User: The target is the GmrSD restriction endonucleases N-terminal domain-containing protein from Acidithiobacillus: MQENNDLRHPYRLMPDSKLSVKTSPRTLNELHDGAVAFRQNPARLMQMYPWADRFVCGMPLAPWQRPVVWNNDMQSRFIDALWACVDTGSYMVNEWVNFTGHGQETCYLSDVVIDGQQRLTSIERYFNDEIPATAIDGRLLLFSEITEVDRRFFKNRPFPRASIITNDEQILRDAYDMRAFGGVRHTEDQRAVPTIGGDYS

The starting minibinder, 74 residues long, is: MTKKEILQVAKEVFKEFNQDEESVKKALKSLENGEDSEYLFLFKMAILMVHFDLQLEGVDLSKEELIEIIKEEL

This is the structural model for those sequences.
């Protein structure tokens, strides 16, 4: 329920955010480790997140998230963008866990990726030798076909992680819809300026 | 790069998503109305790809600026 019921505040022209997001510095190395861990033992991740049918870079996807729609060539072009160090944004994960008398445990929608599915899928497939990137001489090379020095440079590339912490599925679905569909739906409130999705994370 | 050239880059990506001009117009209407649609989802994923393709060409446009160019030139 919105709290603007007693009148329009004369100096409040801009929208309030419903979400608090923290961003932490990460590199692609964490995503490599996640992709390797899933490839080597997918049953472990499926046991940890029994509600998830799909994973990317070792992180679960929600049942209501849309499919991968970038084709192989688009995914490879995104990897080229990572190599070129252009602005590739961040990805977003829900870092919620339950606390018990025995410590922390994951629950429904713990660790779910709510933004970055297409980009993370491209990264995982590159780490798994499923798509190439363009070398400086124009050849298309798989991750295993480049030098160990280049693999190290790629894995050390910054790729920030945004974090939300909530057990409220509707908040997560709203955040996903905002980033995937470009906007927060207007309520029946008389707000002057709609929020338009400018995030690419 | 001109606005027409930017639109052409975008059109090539839309073609890869099987989105013709009518599908893009539907997506833009959904975006304007804040409505969920399959056309809007595919459009946003295409725009993200165009954003990276343009940066690879040295063109530094925000996704919002790109969308405005598409609205103007389509």
């Amino acid at each position: 329920m919105q709290e603007n019921n007693d009148l329009r505040h004369p100096y409040r022209l801009m929208p309030d955010s419903k979400l608090s997001v923290k961003t932490s510095p990460r590199t692609l190395n964490e995503l490599h480790d996640g992709a390797v861990a899933f490839r080597q033992n997918p049953a472990r991740l499926m046991q940890m997140y029994p509600w998830a049918d799909r994973f990317v870079c070792g992180m679960p996807l929600a049942p209501w998230q849309r499919p991968v729609v970038w084709n192989n060539d688009m995914q490879s072009r995104f990897i080229d963008a990572l190599w070129a160090c252009v602005d590739t944004g961040s990805y977003m994960v829900n870092e919620w866990v339950n606390f018990t008398g025995h410590g922390q445990e994951t629950c429904y929608l713990s660790d779910v990726v709510i933004d970055g599915q297409q980009r993370l899928t491209s990264i995982e497939r590159y780490f798994n030798d499923e798509i190439p990137a363009t070398a400086i001489d124009g050849r298309l090379l798989l991750f295993s076909e480049i030098t160990e020095v280049d693999r190290r440079f790629f894995k050390n590339r910054p790729f920030p992680r945004a974090s939300i912490i909530t057990n409220d599925e509707q908040i997560l679905r709203d955040a996903y819809d905002m980033r995937a569909f470009g906007g927060v739906r207007h309520t029946e409130d008389q707000r002057a300026v709609p929020t338009i999705g400018g995030d690419y994370s | 790069m001109t606005k027409k050239e930017i639109l052409q880059v975008a059109k090539e990506v839309f073609k890869e998503f099987n989105q013709d001009e009518e599908s893009v117009k539907k997506a833009l209407k959904s975006l304007e109305n804040g409505e969920d649609s399959e056309y809007l989802f595919l459009f946003k994923m295409a725009i993200l790809m165009v954003h990276f393709d343009l940066q690879l060409e040295g063109v530094d446009l925000s996704k919002e600026e790109l969308i405005e160019i598409i609205k103007e030139e389509l």

Where do they meet?

Advisor: Mainly the binder's third helix lies across target Val69, Trp70, Met74 and Phe78, reaching Val86 and Asp87. Target Arg66, Arg77 and Phe181 flank this patch. All structures and outcomes here are computed predictions, not assay results. Replacements are always in the binder, and each design is compared with the working design, initially the starting sequence.

User: What happens with glutamate 16 to glutamine and methionine 45 to alanine?

Advisor: Predicted binding is about unchanged, so the start stays. Gln16 gives up a salt bridge to target Arg77 but escapes the like charge of Asp73, which may compensate. Ala45 loses target Val69 and Gln118, keeping a backbone hydrogen bond to Trp70.

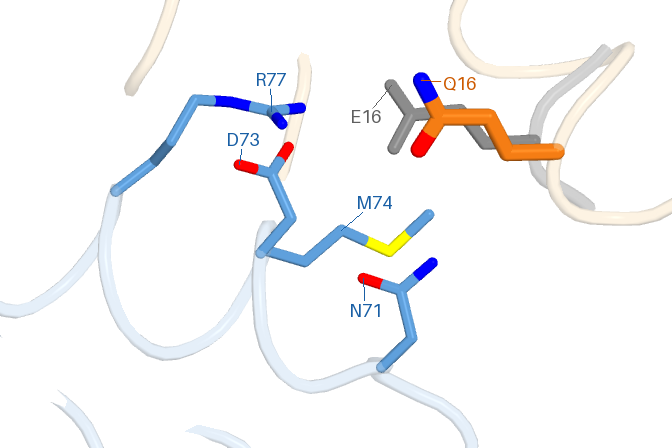
Glutamate 16 to glutamine near target Asp73 and Arg77, with the old side chain gray, the new orange and target residues blue. In every panel, a dashed line is a polar contact in that particular model; the discussion ignores those that don't recur across predictions.

User: Leucine 48 to isoleucine, phenylalanine 52 to isoleucine and leucine 56 to methionine?

Advisor: This is superior by the score and becomes the working design. Ile48 still touches target Trp70, while Ile52 keeps only Phe78 from the ring's broad footprint. The longer Met56 adds target Ala84 and Val86 to Asp80 and Ala81. That reach may help, though no replacement is isolated.

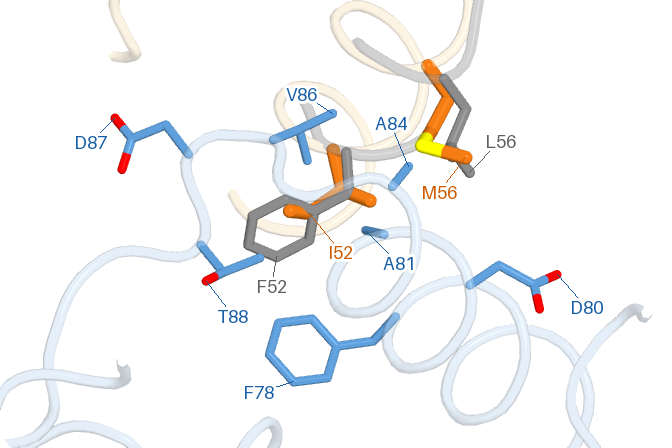
Phenylalanine 52 to isoleucine and leucine 56 to methionine beside target Phe78, Ala84 and Val86.

User: Glutamate 16 to aspartate, glutamate 38 to lysine and methionine 56 to serine?

Advisor: These are expected to reduce affinity sharply, and no reliable complex emerges. Plausibly, Asp16 falls short of target Arg77, Lys38 repels its former salt-bridge partner Arg66, and Ser56 is too small to replace methionine's packing.

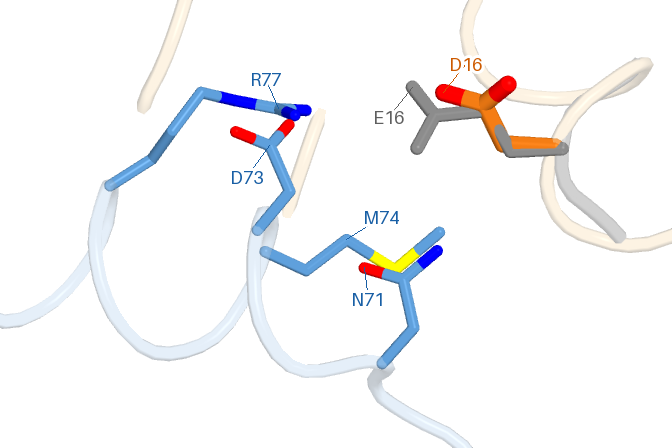
Glutamate 16 to aspartate, overlaid on the earlier pose near target Asp73 and Arg77.

User: Glutamate 16 to lysine, lysine 44 to arginine and methionine 56 to histidine?

Advisor: The design is far inferior by the score, with its placement uncertain. Lys16 would put positive charge beside target Arg77, and His56 a polar ring against Ala81 and Val86. Arg44 might disturb lysine's hydrogen bond to the target's Asp177 backbone.

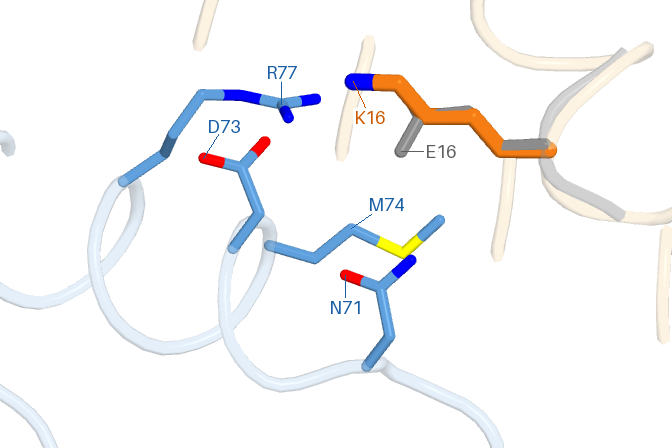
Glutamate 16 to lysine, overlaid on the earlier pose near target Asp73 and Arg77.

User: How about phenylalanine 17 to tyrosine and aspartate 36 to leucine?

Advisor: They are predicted to diminish binding. Tyr17, in the first helix, trades packing against target Trp70 for a hydrogen bond to it. Leu36, in a loop, touches target Asp177 and Phe181 but forfeits the Arg66 salt bridge. Either trade could be responsible.

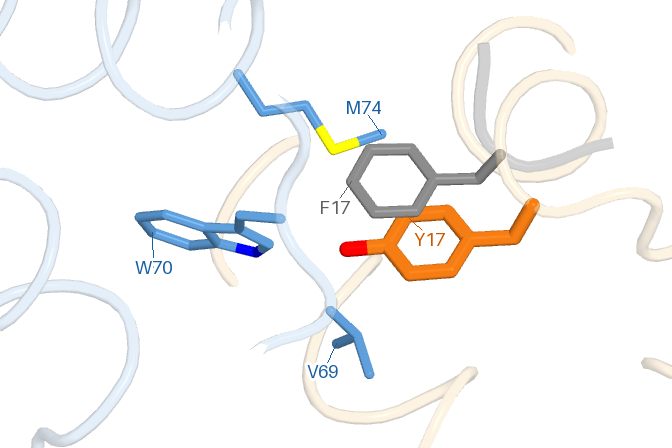
Phenylalanine 17 to tyrosine beside target Val69, Trp70 and Met74.

User: Aspartate 36 to threonine, isoleucine 52 to leucine and aspartate 53 to lysine?

Advisor: A large drop in affinity is expected, and the binder finds no convincing position. The aspartates' salt bridges to target Arg66 and Arg77 cannot survive, and Lys53 probably repels Arg77. Leu52, by target Phe78, seems a milder change.

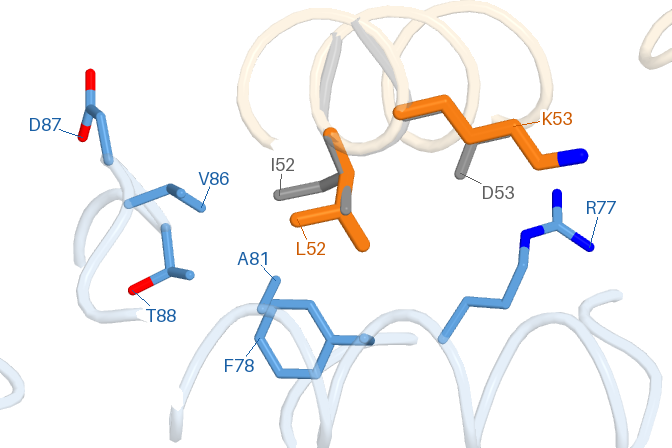
Isoleucine 52 to leucine and aspartate 53 to lysine, overlaid on the earlier pose near target Arg77 and Phe78.

User: Phenylalanine 41 to leucine, lysine 44 to leucine and methionine 49 to leucine?

Advisor: These are predicted to diminish binding greatly, leaving no trustworthy arrangement. Phe41 covers target Arg66 and Val69, and Met49 fits among Trp70, Met74 and Arg77; leucine may match neither shape. Leu44 also lacks lysine's hydrogen-bonding tip.

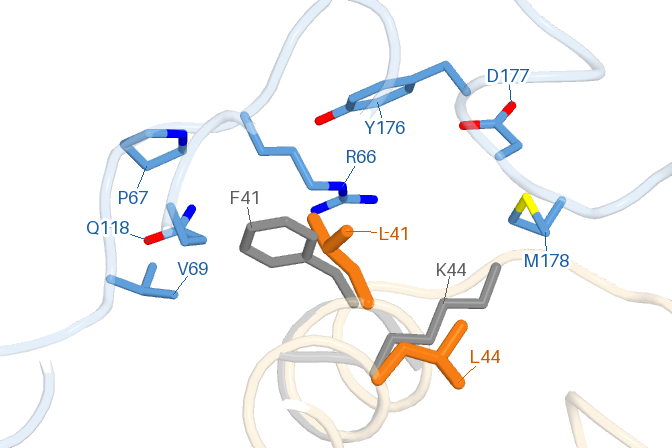
Phenylalanine 41 to leucine and lysine 44 to leucine, overlaid on the earlier pose near target Arg66, Val69 and Asp177.

User: Phenylalanine 17 to methionine and methionine 45 to glutamate?

Advisor: The pair is expected to enhance affinity and is carried forward as the working design. Met17 retains target Val69, Trp70 and Met74; Glu45 retains Val69, Gln118 and the Trp70 backbone bond. Unchanged partners explain little, although binder Phe43 now reaches target Phe181, and binder Asp53 packs against target Arg77.

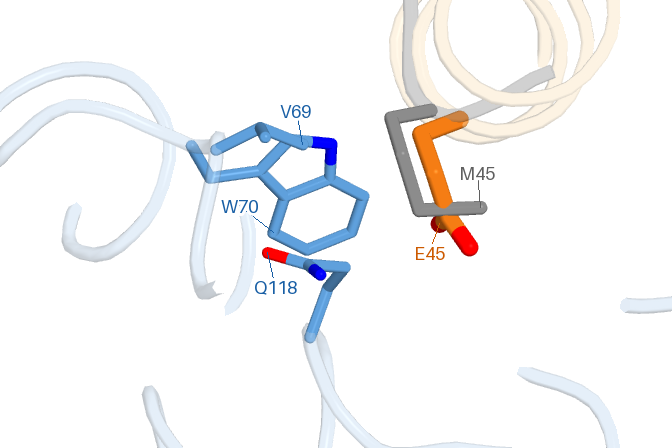
Methionine 45 to glutamate beside target Val69, Trp70 and Gln118.

User: Isoleucine 47 to lysine and histidine 51 to phenylalanine?

Advisor: That is inferior by the score. Lys47 abandons target Phe181, whose ring probably prefers a nonpolar neighbor. Phe51, like histidine, only grazes target Asp87, while binder Gln55 loses its hold there.

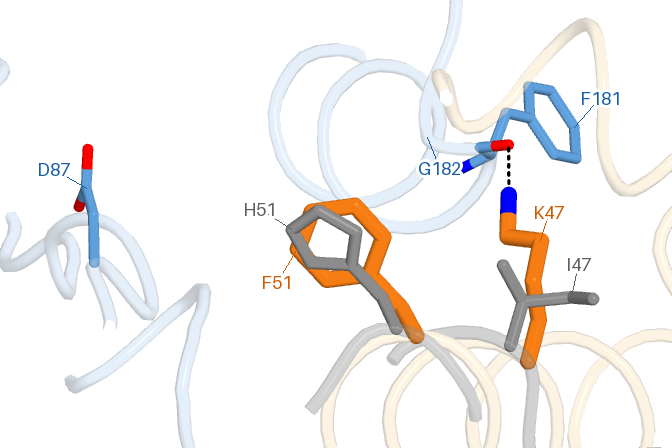
Isoleucine 47 to lysine and histidine 51 to phenylalanine near target Phe181 and Asp87.

User: Methionine 17 to leucine and asparagine 33 to glutamate?

Advisor: Expected affinity hardly moves, and the working design stands. The binder shifts, with Leu17 keeping target Val69 and Met74 but losing Trp70. Neither residue at position 33 has a stable partner.

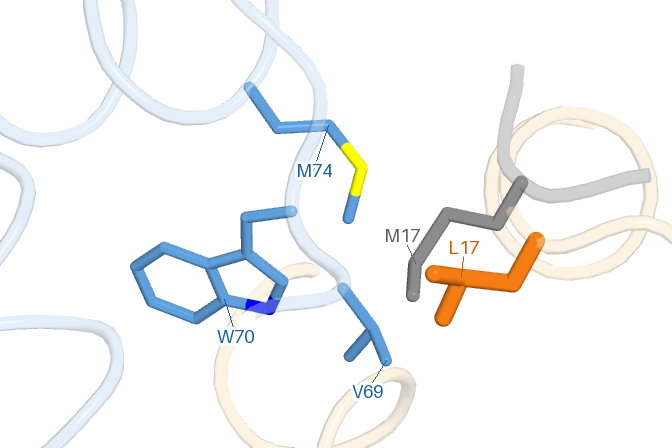
Methionine 17 to leucine beside target Val69, Trp70 and Met74.

User: Methionine 17 to phenylalanine and glutamate 45 to glutamine?

Advisor: Together they are expected to reduce affinity. Both keep their partners, so the cause is unclear, but packing elsewhere against target Phe181, Thr88 and Arg77 thins. The ring's bulk or the missing charge may alter the fit.

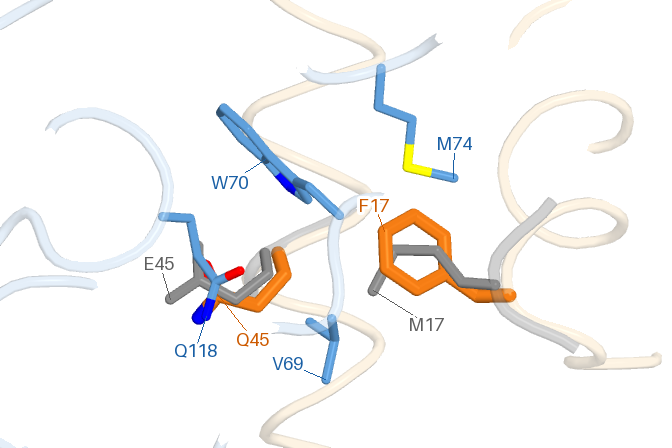
Methionine 17 to phenylalanine and glutamate 45 to glutamine near target Val69, Trp70 and Gln118.

User: Leucine 31 to phenylalanine, lysine 44 to threonine and isoleucine 67 to threonine?

Advisor: The design is level by the score and is not adopted. Phe31 maintains contact with target Phe181, whereas both threonines and binder Phe43 lose it; Thr44 keeps target Ala180. The larger Phe31 may compensate.

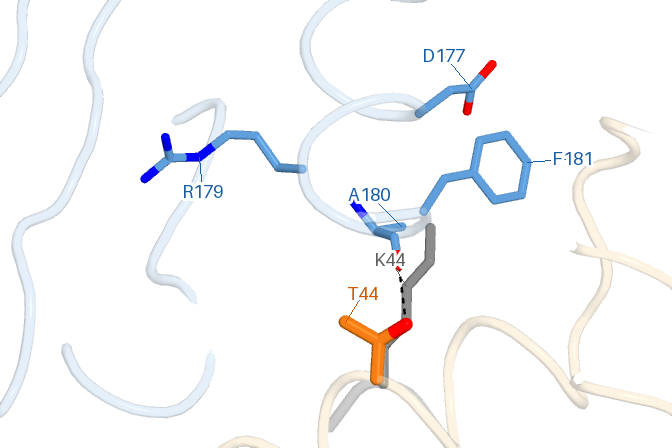
Lysine 44 to threonine beside target Ala180 and Phe181.

User: Serine 37 to aspartate, glutamate 38 to leucine and isoleucine 67 to valine?

Advisor: Little change in binding is predicted, so nothing carries forward. Positions 37 and 38 merely brush target Arg66 before and after, and Val67 preserves nonpolar contact with Phe181. Binder Glu45 gains a salt bridge to target Arg179 without evident benefit.

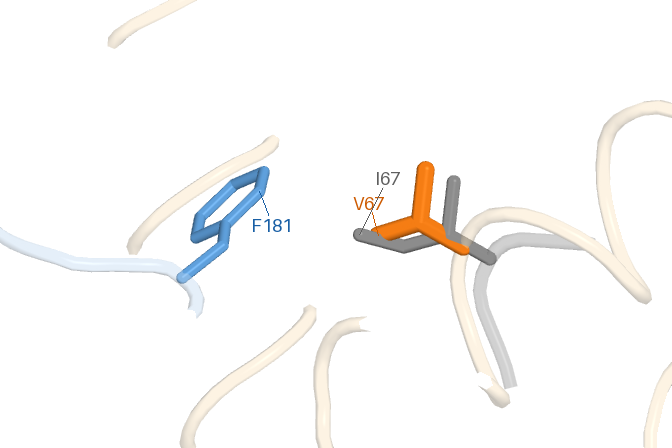
Isoleucine 67 to valine beside target Phe181.

User: Leucine 42 to isoleucine, glutamine 55 to tyrosine and glutamate 64 to valine?

Advisor: These are predicted to diminish binding. The binder moves, Ile42 leaves target Val69, and Val64 loses a faint touch on Phe181 and Gly182. Tyr55 keeps target Val86 but not the hydrogen bond to Asp87's backbone, which glutamine's amide probably suits better.

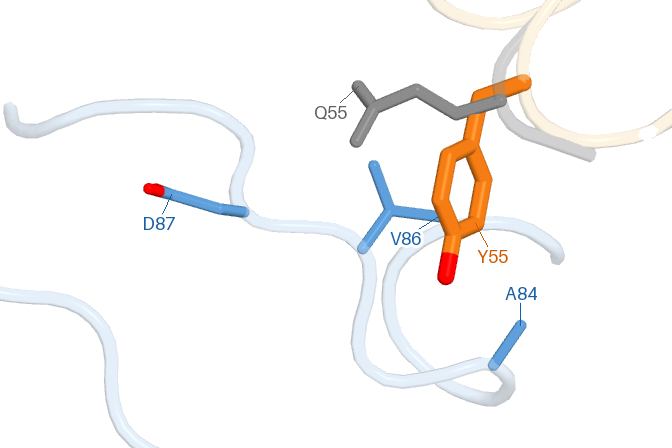
Glutamine 55 to tyrosine beside target Val86 and Asp87.

User: Glutamate 45 to alanine, histidine 51 to aspartate and aspartate 53 to glutamate?

Advisor: By the score, this is markedly inferior. Ala45 sheds target Val69 and Gln118, and Asp51 may be repelled by Asp87. Glu53 still pairs with target Arg77, but the pose changes and binder Glu16 loses that bridge. Alanine at 45 appeared earlier without a net penalty, so it may not be the cause.

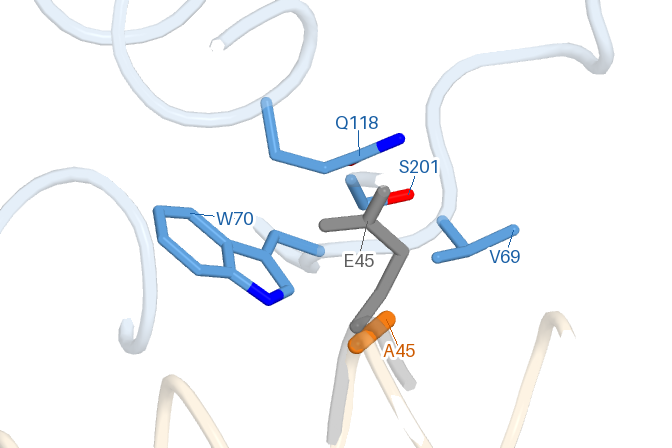
Glutamate 45 to alanine beside target Val69, Trp70 and Gln118.

User: Leucine 31 to alanine, methionine 49 to glutamate and glutamine 55 to asparagine?

Advisor: They are expected to reduce affinity substantially. In a shifted pose, Ala31 still touches target Phe181, and Asn55 keeps the Asp87 hydrogen bond with less packing. Glu49 gains a salt bridge to target Arg77, but placing charge against Trp70 and Met74 probably costs more.

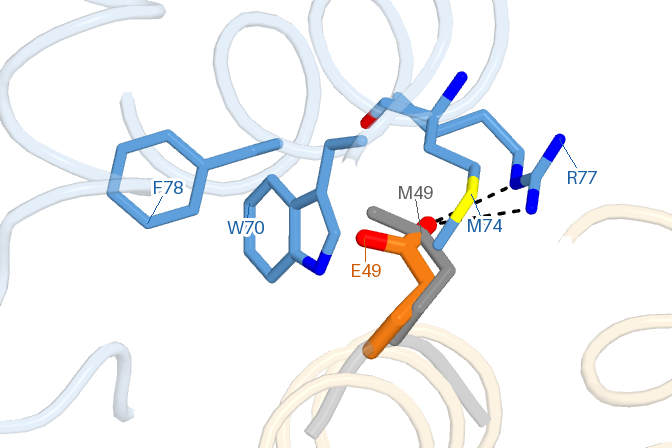
Methionine 49 to glutamate among target Trp70, Met74 and Arg77.

User: Glutamate 45 to leucine and glutamine 55 to glutamate?

Advisor: Predicted binding diminishes steeply, with no dependable pose. Glu55 lacks the amide hydrogen for bonding to target Asp87's backbone and may repel its side chain. Branched Leu45 might fit poorly by target Val69 and Gln118.

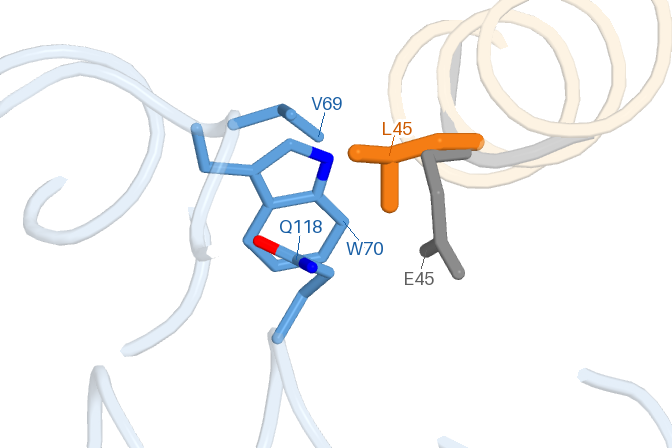
Glutamate 45 to leucine, overlaid on the earlier pose near target Val69, Trp70 and Gln118.

User: Asparagine 33 to serine, phenylalanine 43 to arginine and methionine 56 to tryptophan?

Advisor: This design is much inferior by the score. Ser33 remains without a steady partner, Arg43 scarcely reaches target Phe181, and Trp56 loses Ala81 and Val86, perhaps through bulk. The binder is displaced, breaking its Asp36 bridge to target Arg66.

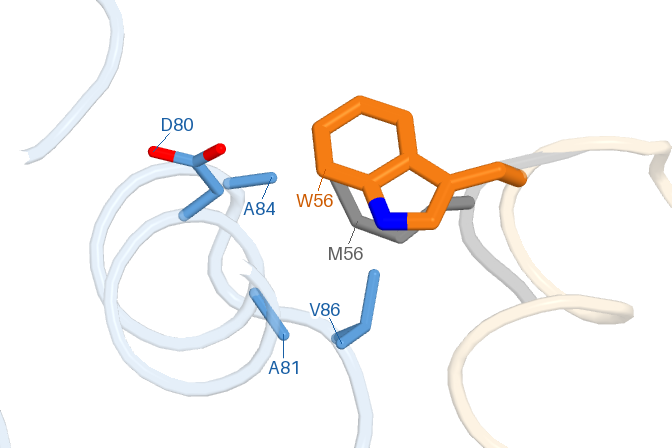
Methionine 56 to tryptophan beside target Asp80, Ala81, Ala84 and Val86.

User: Which design is best overall?

Advisor: The working design with Met17, Glu45, Ile48, Ile52 and Met56 is far superior to the start by the score, and its interface is confidently predicted: MTKKEILQVAKEVFKEMNQDEESVKKALKSLENGEDSEYLFLFKEAIIMVHIDLQMEGVDLSKEELIEIIKEEL

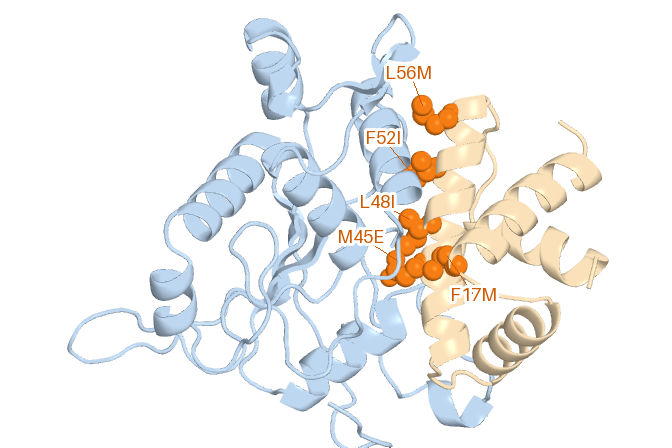
The final complex, with the target pale blue, the binder pale orange and side chains differing from the start as orange spheres.

User: What does this target want from a binder?

Advisor: The predictions favor a nonpolar center: binder Met17, Ile48, Met49 and Ile52 over target Trp70, Met74 and Phe78, with Phe41 and Leu42 on Val69 and flexible Met56 reaching Ala84 and Val86. Nonpolar binder residues 31, 43 and 47 suit target Phe181.

Around that center, they favor binder Glu16 and Asp53 at target Arg77, Asp36 at Arg66, Glu45 by Gln118, and Gln55's amide at the Asp87 backbone. They disfavor positive charges facing those arginines, charge at binder position 49, acids near target Asp87, and tiny or ring-shaped side chains at binder position 56. Since replacements came in groups, each individual preference remains an inference.